Researcher: The target is small ribosomal subunit protein bS6 from Clostridia: MRKYECLYIIDAELEEDAIQAEVDKYAQLLEKHECEEVSIDAWGKRRLAYEIRKKREGYYVLMEYNGPADFVSELERLMGIDEKVMKYLVTKKEK

The starting design is a 93-residue minibinder: NKKKKKKKKKFKRLKKKYRRELLEMMLEFYSFVDYIIENLAKKDDEEVEKEAEEVLDEFIDELAEKFEDEFDSKEEAREMAYLLVKDFADEVV

Folding the sequences together gives this model.
Amino acid sequence: MRKYECLYIIDAELEEDAIQAEVDKYAQLLEKHECEEVSIDAWGKRRLAYEIRKKREGYYVLMEYNGPADFVSELERLMGIDEKVMKYLVTKKEK
Amino acid sequence: NKKKKKKKKKFKRLKKKYRRELLEMMLEFYSFVDYIIENLAKKDDEEVEKEAEEVLDEFIDELAEKFEDEFDSKEEAREMAYLLVKDFADEVV
């Protein structure tokens, strides 16, 4: 169990309900995988520094959690195939 | 010894205070690198590395400006920002 941060970007052109469904999707995924001390902080719509898929806006979400190291690969895999997730970055925190 | 201990304490405090900025900057940096790589037909590896270094230098300067008043010189603030970015890069999975 280790502390992680995941900052990811949801396609801002989606309707608000679809954006919230994506946020809920990954929050539930963390709960399913023994993650603890989950904190989800939606930063909201922000202009991208560099366009992704020809889009200049994204909806930023920061997840912080305690979780098993082997879950990170599954999280990154799921975000990588999710067309609604434009980008993601996972970092491990030092205690 | 007191000078090194004071510097280490300030490093830890600034790392904690600016962690969200570091995370955002690093995500933007990797997005930039991906963008350049997708346009590789226009650039070779040496050009990609040079452009990436320039963007990283810009991030370091921007970060240093946020806490510049805590240091005796701009150069000292930039050195701290460099150390923060370098340390944070090791945390990326």
């Amino acid at each position: 169990m280790r502390k992680y941060e995941c900052l990811y970007i949801i396609d801002a052109e989606l309707e608000e309900d679809a954006i919230q469904a994506e946020v809920d999707k990954y929050a539930q995924l963390l709960e399913k995988h023994e993650c603890e001390e989950v904190s989800i902080d939606a930063w909201g719509k922000r202009r991208l520094a560099y366009e992704i898929r020809k889009k200049r806006e994204g909806y930023y979400v920061l997840m912080e959690y305690n979780g098993p190291a082997d879950f990170v690969s599954e999280l990154e895999r799921l975000m990588g195939i999710d067309e609604k997730v434009m980008k993601y970055l996972v970092t491990k925190k030092e205690k | 010894n007191k000078k090194k201990k004071k510097k280490k304490k300030k490093f830890k405090r600034l790392k904690k205070k600016y962690r969200r900025e570091l995370l955002e900057m690093m995500l933007e940096f990797y997005s930039f690198v991906d963008y350049i790589i997708e346009n590789l037909a226009k650039k070779d590896d040496e050009e990609v590395e040079k452009e990436a270094e320039e963007v990283l230098d810009e991030f370091i300067d921007e970060l240093a400006e946020k806490f510049e008043d805590e240091f005796d010189s701009k150069e000292e603030a930039r050195e701290m920002a460099y150390l923060l970015v370098k340390d944070f890069a090791d945390e990326v999975v």

How does it sit on the target?

Modeller: Every structure and binding verdict here comes from prediction rather than measurement. Binder helix 1 lies across the target's strands, with L27 against target L7, I9, Y88 and L89. Binder R19, R20, E24 and D34 form salt bridges with target E5, D41, R46 and K87, respectively. At the binder's far end, E91 and V93 make backbone hydrogen bonds with target K92 and V90. This design is our parent sequence until a variant improves on it.

Researcher: Do K to Y at position 74 and V to I at position 85 leave the binder binding better or worse?

Modeller: Neither; predicted binding looks about equal. Both positions are in helix 3, and neither holds a lasting contact with the target before or after replacement.

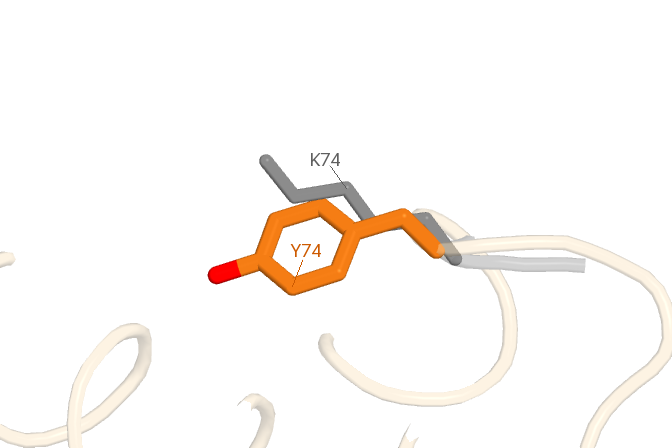
K to Y at position 74, with no target residue near enough to draw; close-ups show old side chains gray, new ones orange and target residues blue. Throughout, dashed lines are the polar contacts of just the one model drawn; only those that persist from model to model count as bonds in the text.

Researcher: Do S to G at position 31 and F to K at position 32 make the binder stickier?

Modeller: No, it is predicted to be about equally sticky. In helix 1, position 31 only grazes the target either way. K32 rests against target Y50 as the phenylalanine does, so lysine's long carbon chain may stand in for the ring.

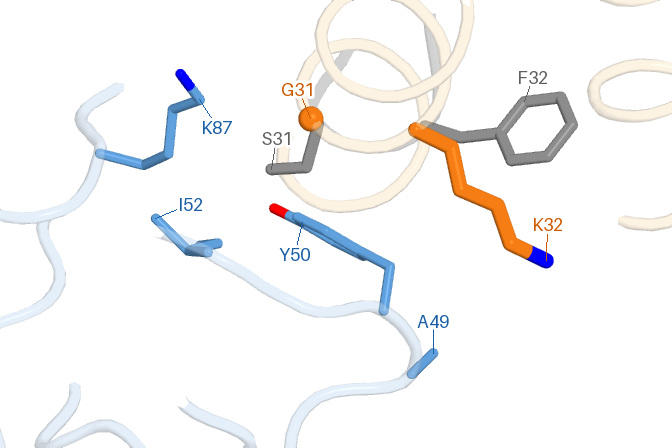
F to K at position 32 and S to G at position 31, with target A49, Y50, I52 and K87.

Researcher: Describe how the variant with R to L at position 20 and F to L at position 32 binds.

Modeller: It is modelled to bind much as the parent sequence does. On helix 1, L20 keeps contact with target L62 but gives up target W43 and the D41 salt bridge, while L32 still meets target Y50. That bridge seems dispensable, though new hydrogen bonds from binder R19 and E28 may compensate.

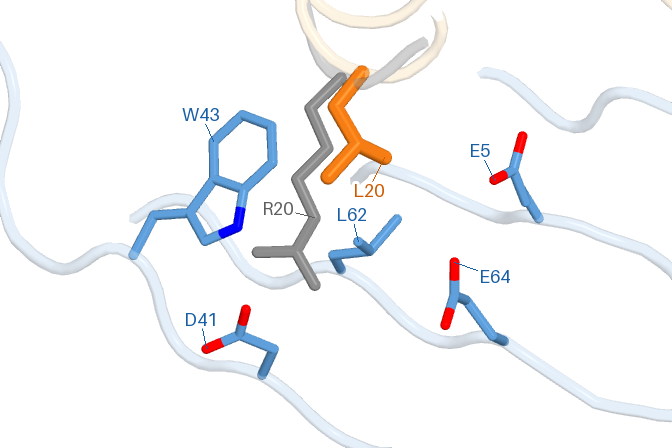
R to L at position 20, with target D41, W43 and L62.

Researcher: Does binding improve with E to S at position 28, F to W at position 88 and E to S at position 91?

Modeller: No, predicted binding declines. The short S28 in helix 1 loses its hold on target A49. In helix 3, S91 keeps the backbone bond to target K92 but not the packing, while the larger W88 reaches target L89 as well as T91. Lost packing may outweigh that gain, but the three effects cannot be separated.

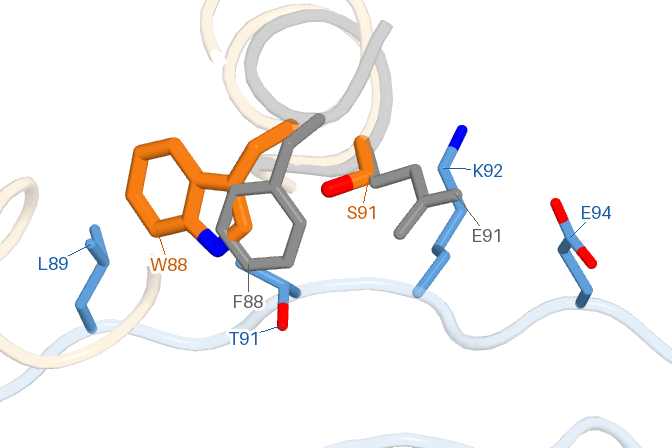
E to S at position 91 and F to W at position 88, with target L89, T91, K92 and E94.

Researcher: Is it fair to say that F to L at position 32 with F to Y at position 88 outperforms the parent sequence?

Modeller: No, it underperforms in the prediction. L32 still touches target Y50, and Y88 still touches target T91. Since L32 is tolerated in an earlier variant, suspicion falls on the added hydroxyl at 88, although the contacts show no clear cause.

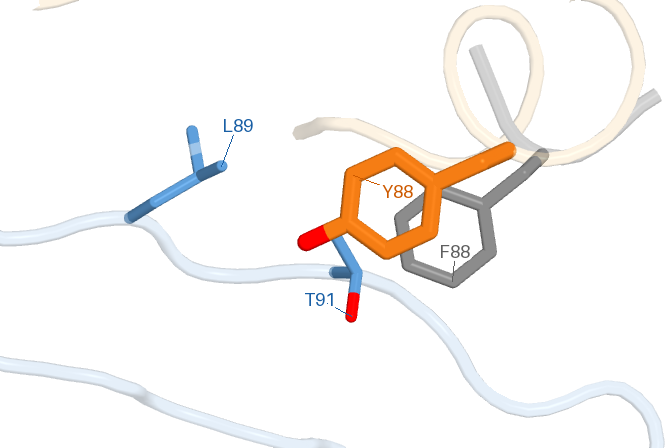
F to Y at position 88, with target L89 and T91.

Researcher: Which way does binding move with R to K at position 20, M to R at position 26 and F to L at position 88?

Modeller: Downward, by the prediction. In helix 1, K20 preserves arginine's contacts and R26 stays against target L89. L88 loses target T91, and the binder's tail loses both the backbone bond from E91 to target K92 and the packing of V92 against target L89. A loosened tail is a plausible cause, with no single replacement to blame.

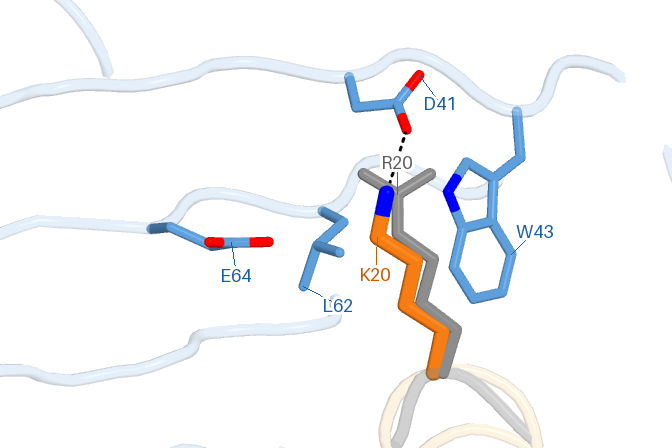
R to K at position 20, with target D41, W43, L62 and E64.

Researcher: Tell me whether R to P at position 20 and V to A at position 93 leave binding better or worse.

Modeller: Neither; computed binding is about equal. P20 retains only target W43, and proline usually strains a helix, yet no net penalty appears. The terminal A93 sheds contacts with target Y4, V72 and T91 but keeps its backbone bond to target V90, which may matter more than side-chain size.

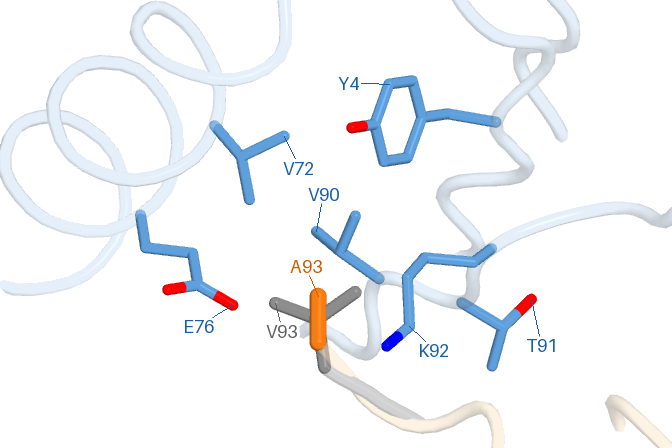
V to A at position 93, with target Y4, V72, V90 and T91.

Researcher: Is the binder stickier with R to K at position 20 and E to D at position 24?

Modeller: No, about equally sticky, as modelled. Both helix 1 replacements conserve charge. K20 still pairs with target D41, D24 still pairs with target R46, and both lie against target W43, which probably explains the unchanged result.

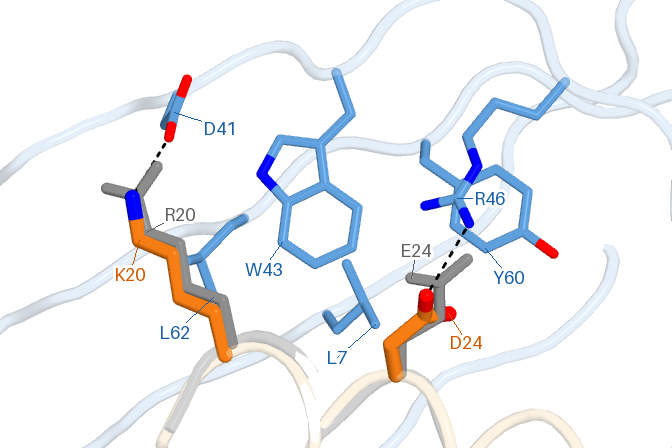
R to K at position 20 and E to D at position 24, with target D41, W43, R46 and L62.

Researcher: Describe binding with R to L at position 19, S to F at position 31 and F to M at position 32.

Modeller: It is predicted to be far weaker than for the parent sequence. This helix 1 variant cannot be placed reliably on the target, so its contacts are unknown. Leucine cannot reproduce the salt bridge from R19 to target E5, and phenylalanine might crowd the space near target I52 and K87. Both explanations are conjecture.

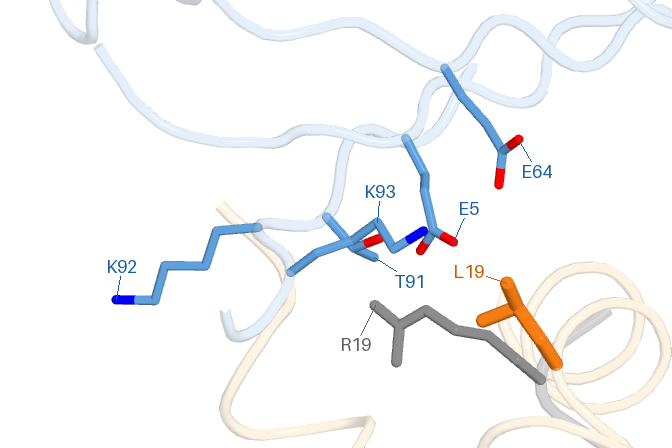
R to L at position 19, with target E5, E64 and K93.

Researcher: Is binding improved by R to N at position 19, R to A at position 20 and Y to L at position 35?

Modeller: No, predicted binding declines sharply, again without a trustworthy placement. Helix 1 loses the charges that pair with target E5 and D41, along with a tyrosine that merely brushes target E51. Position 20 tolerates losing its charge in other variants, so the loss of R19 is the leading suspect, though it is not isolated.

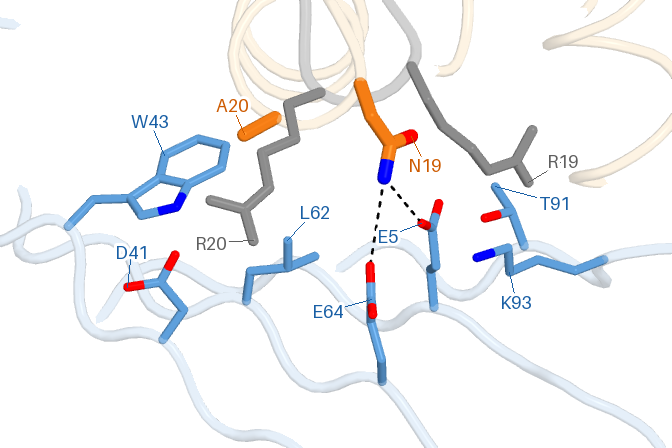
R to N at position 19 and R to A at position 20, with target E5, D41, W43 and L62.

Researcher: Does the variant with K to L at position 2, K to S at position 3 and K to E at position 50 outperform the parent sequence?

Modeller: No, predicted performance is on par. Positions 2 and 3 begin helix 1, and position 50 is in helix 2. None engages the target steadily in either form, so removing positive charge there seems to matter little.

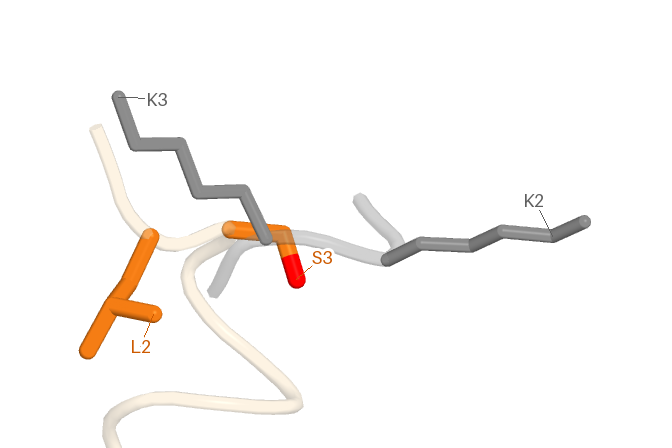
K to L at position 2 and K to S at position 3, with the old binder overlaid on the new pose and no target residue near enough to draw.

Researcher: For F to Y at position 32 with Y to S at position 35, indicate the direction of any change.

Modeller: Upward: predicted binding improves, and this becomes the parent sequence. The local helix 1 contacts hardly explain it, since Y32 still lies against target Y50 and S35 still only skims target E51. Elsewhere, binder E28 gains a hydrogen bond to target Y60, and binder S31 and F88 gain packing against target K87 and L89, while some other packing is lost. The pair may shift how the binder sits.

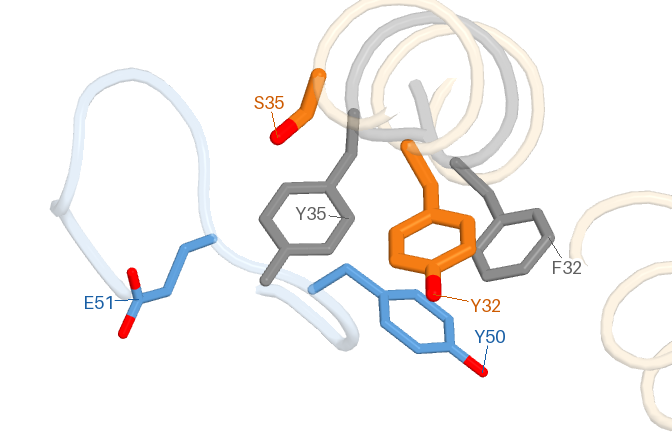
F to Y at position 32 and Y to S at position 35, with target Y50 and E51.

Researcher: Against that new parent sequence, do R to Y at position 19 and L to I at position 23 leave binding better or worse?

Modeller: Far worse, in the prediction. In helix 1, Y19 touches target E5 and hydrogen bonds to target T91, but the salt bridge is gone. I23 trades target E5 and L62 for L7. Another large drop without R19 suggests that its charge pairing matters, although I23 may contribute.

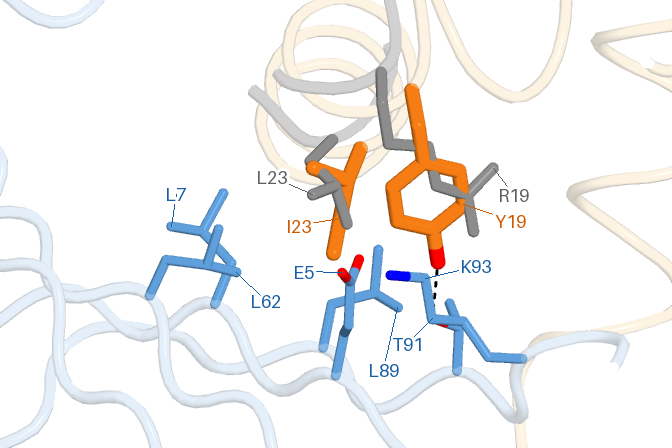
L to I at position 23 and R to Y at position 19, with target E5, L7, L62 and T91.

Researcher: Do E to A at position 24 and L to I at position 27 make the binder stickier?

Modeller: Yes, it is predicted to be stickier, and both helix 1 replacements carry forward. A24 gives up the salt bridge to target R46 and most contact with target W43. I27 keeps target L7, I9, Y88 and L89 and adds K87. Isoleucine's shape may suit this largely hydrophobic patch, and alanine may steady the helix, but neither can be credited alone.

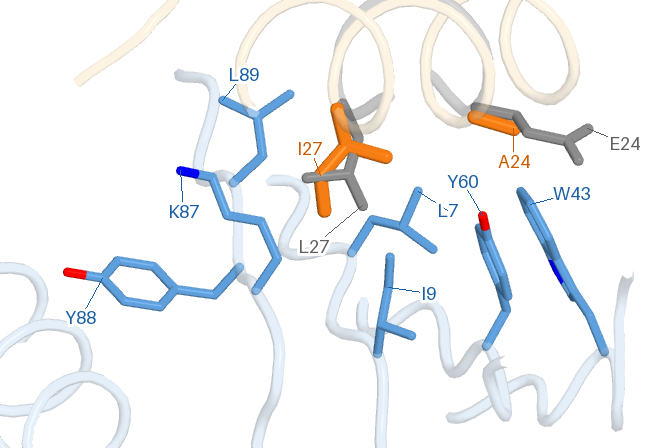
L to I at position 27 and E to A at position 24, with target L7, I9, W43, K87, Y88 and L89.

Researcher: How does the variant with E to M at position 91 and V to I at position 92 compare?

Modeller: It is expected to bind more weakly than the parent sequence. M91, at the end of helix 3, keeps the backbone bond to target K92, but its packing moves from target T91 to K92 and K93. I92, in the terminal loop, still meets target L89, while binder Y30 loses that contact. These shifts may spoil the fit along the strand.

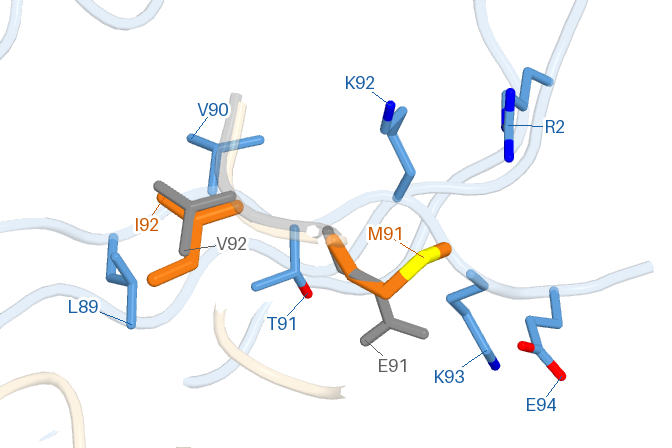
E to M at position 91 and V to I at position 92, with target L89, T91, K92 and K93.

Researcher: Does binding improve with S to G at position 31, E to D at position 58 and F to V at position 88?

Modeller: Yes, predicted binding improves, and all three join the parent sequence. In helix 2, D58 hydrogen bonds to target Y50, where glutamate has no lasting contact. G31 eases off target I52 and K87, and V88 leaves target L89 and only grazes T91. Meanwhile, binder F59 gains target A49 and Y50, and binder I27 gains target Y8. The smaller side chains may together let the helices settle closer.

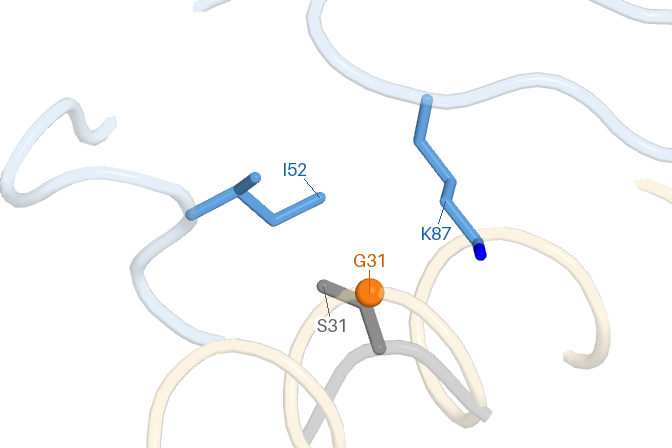
S to G at position 31, with target I52 and K87.

Researcher: Would you say that K to R at position 15 with V to A at position 55 outperforms this parent sequence?

Modeller: No, computed performance is on par. Position 15 in helix 1 has no persistent target contact with either side chain. In helix 2, A55 still reaches target Y50, so valine's extra bulk appears unnecessary here.

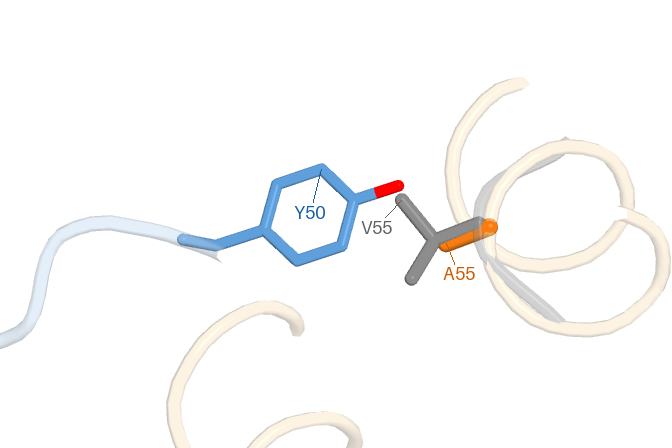
V to A at position 55, with target Y50.

Researcher: Which way does binding go with K to R at position 15 and N to D at position 39?

Modeller: There is no predicted change in either direction. Both helix 1 positions lack stable target contacts before and after, so the new negative charge probably has no partner to attract or repel.

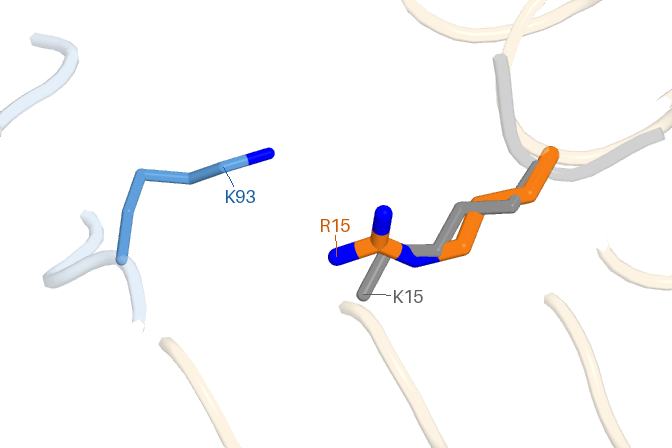
K to R at position 15, with target K93.

Researcher: Tell me whether V to A at position 55, K to L at position 66 and E to M at position 91 leave binding better or worse.

Modeller: Worse, as modelled. In helix 2, position 66 stays off the interface, but A55 now only brushes target Y50, and binder D58 and F59 lose their respective links to target Y50 and A49. M91 again abandons target T91. Since A55 is tolerated earlier and M91 appears in two weaker variants, methionine is the likelier culprit, though the replacements may act together.

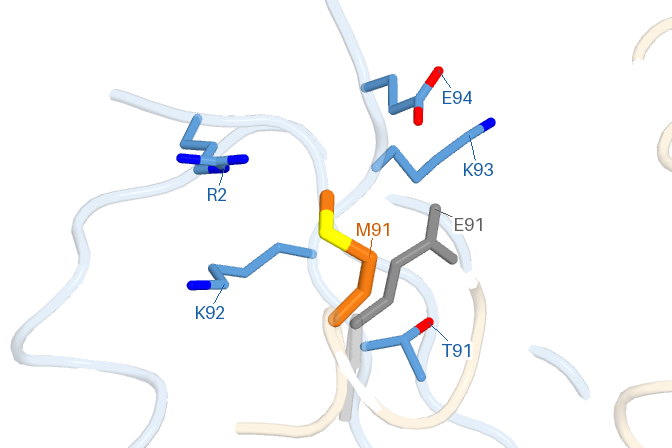
E to M at position 91, with target T91, K92 and E94.

Researcher: Which design is best overall?

Modeller: The one carrying A24, I27, G31, Y32, S35, D58 and V88. It has a confidently modelled interface and is predicted to bind far better than the start. Its sequence is: NKKKKKKKKKFKRLKKKYRRELLAMMIEFYGYVDSIIENLAKKDDEEVEKEAEEVLDDFIDELAEKFEDEFDSKEEAREMAYLLVKDVADEVV

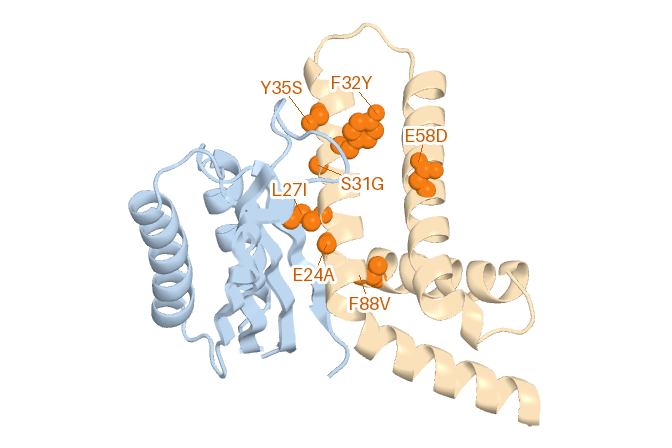
The whole final complex, with the target pale blue, the binder pale orange and side chains that differ from the start as orange spheres.

Researcher: What does this target want from a binder?

Modeller: The predictions favor a hydrophobic center, with binder I27 against target L7, I9, Y88 and L89, supported by binder L23, Y30 and V92. Beside it, they favor arginine at 19 facing target E5. Binder D34 pairs with target K87 but is untested, while the salt bridges from positions 20 and 24 appear optional.

They also favor surrounding target Y50 with binder Y32, V55 and F59 plus a hydrogen bond from D58, alongside small residues at 24, 31 and 35 and valine at 88. These gains all come in combinations, so individual shares are uncertain. The binder's tail is best kept bonded to the backbone of target V90 and K92.

The changes to avoid, judging from the variants predicted to be weaker, are removing R19 above all, then methionine or serine at 91, a bulky ring at 31, and tryptophan, tyrosine or leucine at 88. Replacements away from the interface bring no predicted gain on their own.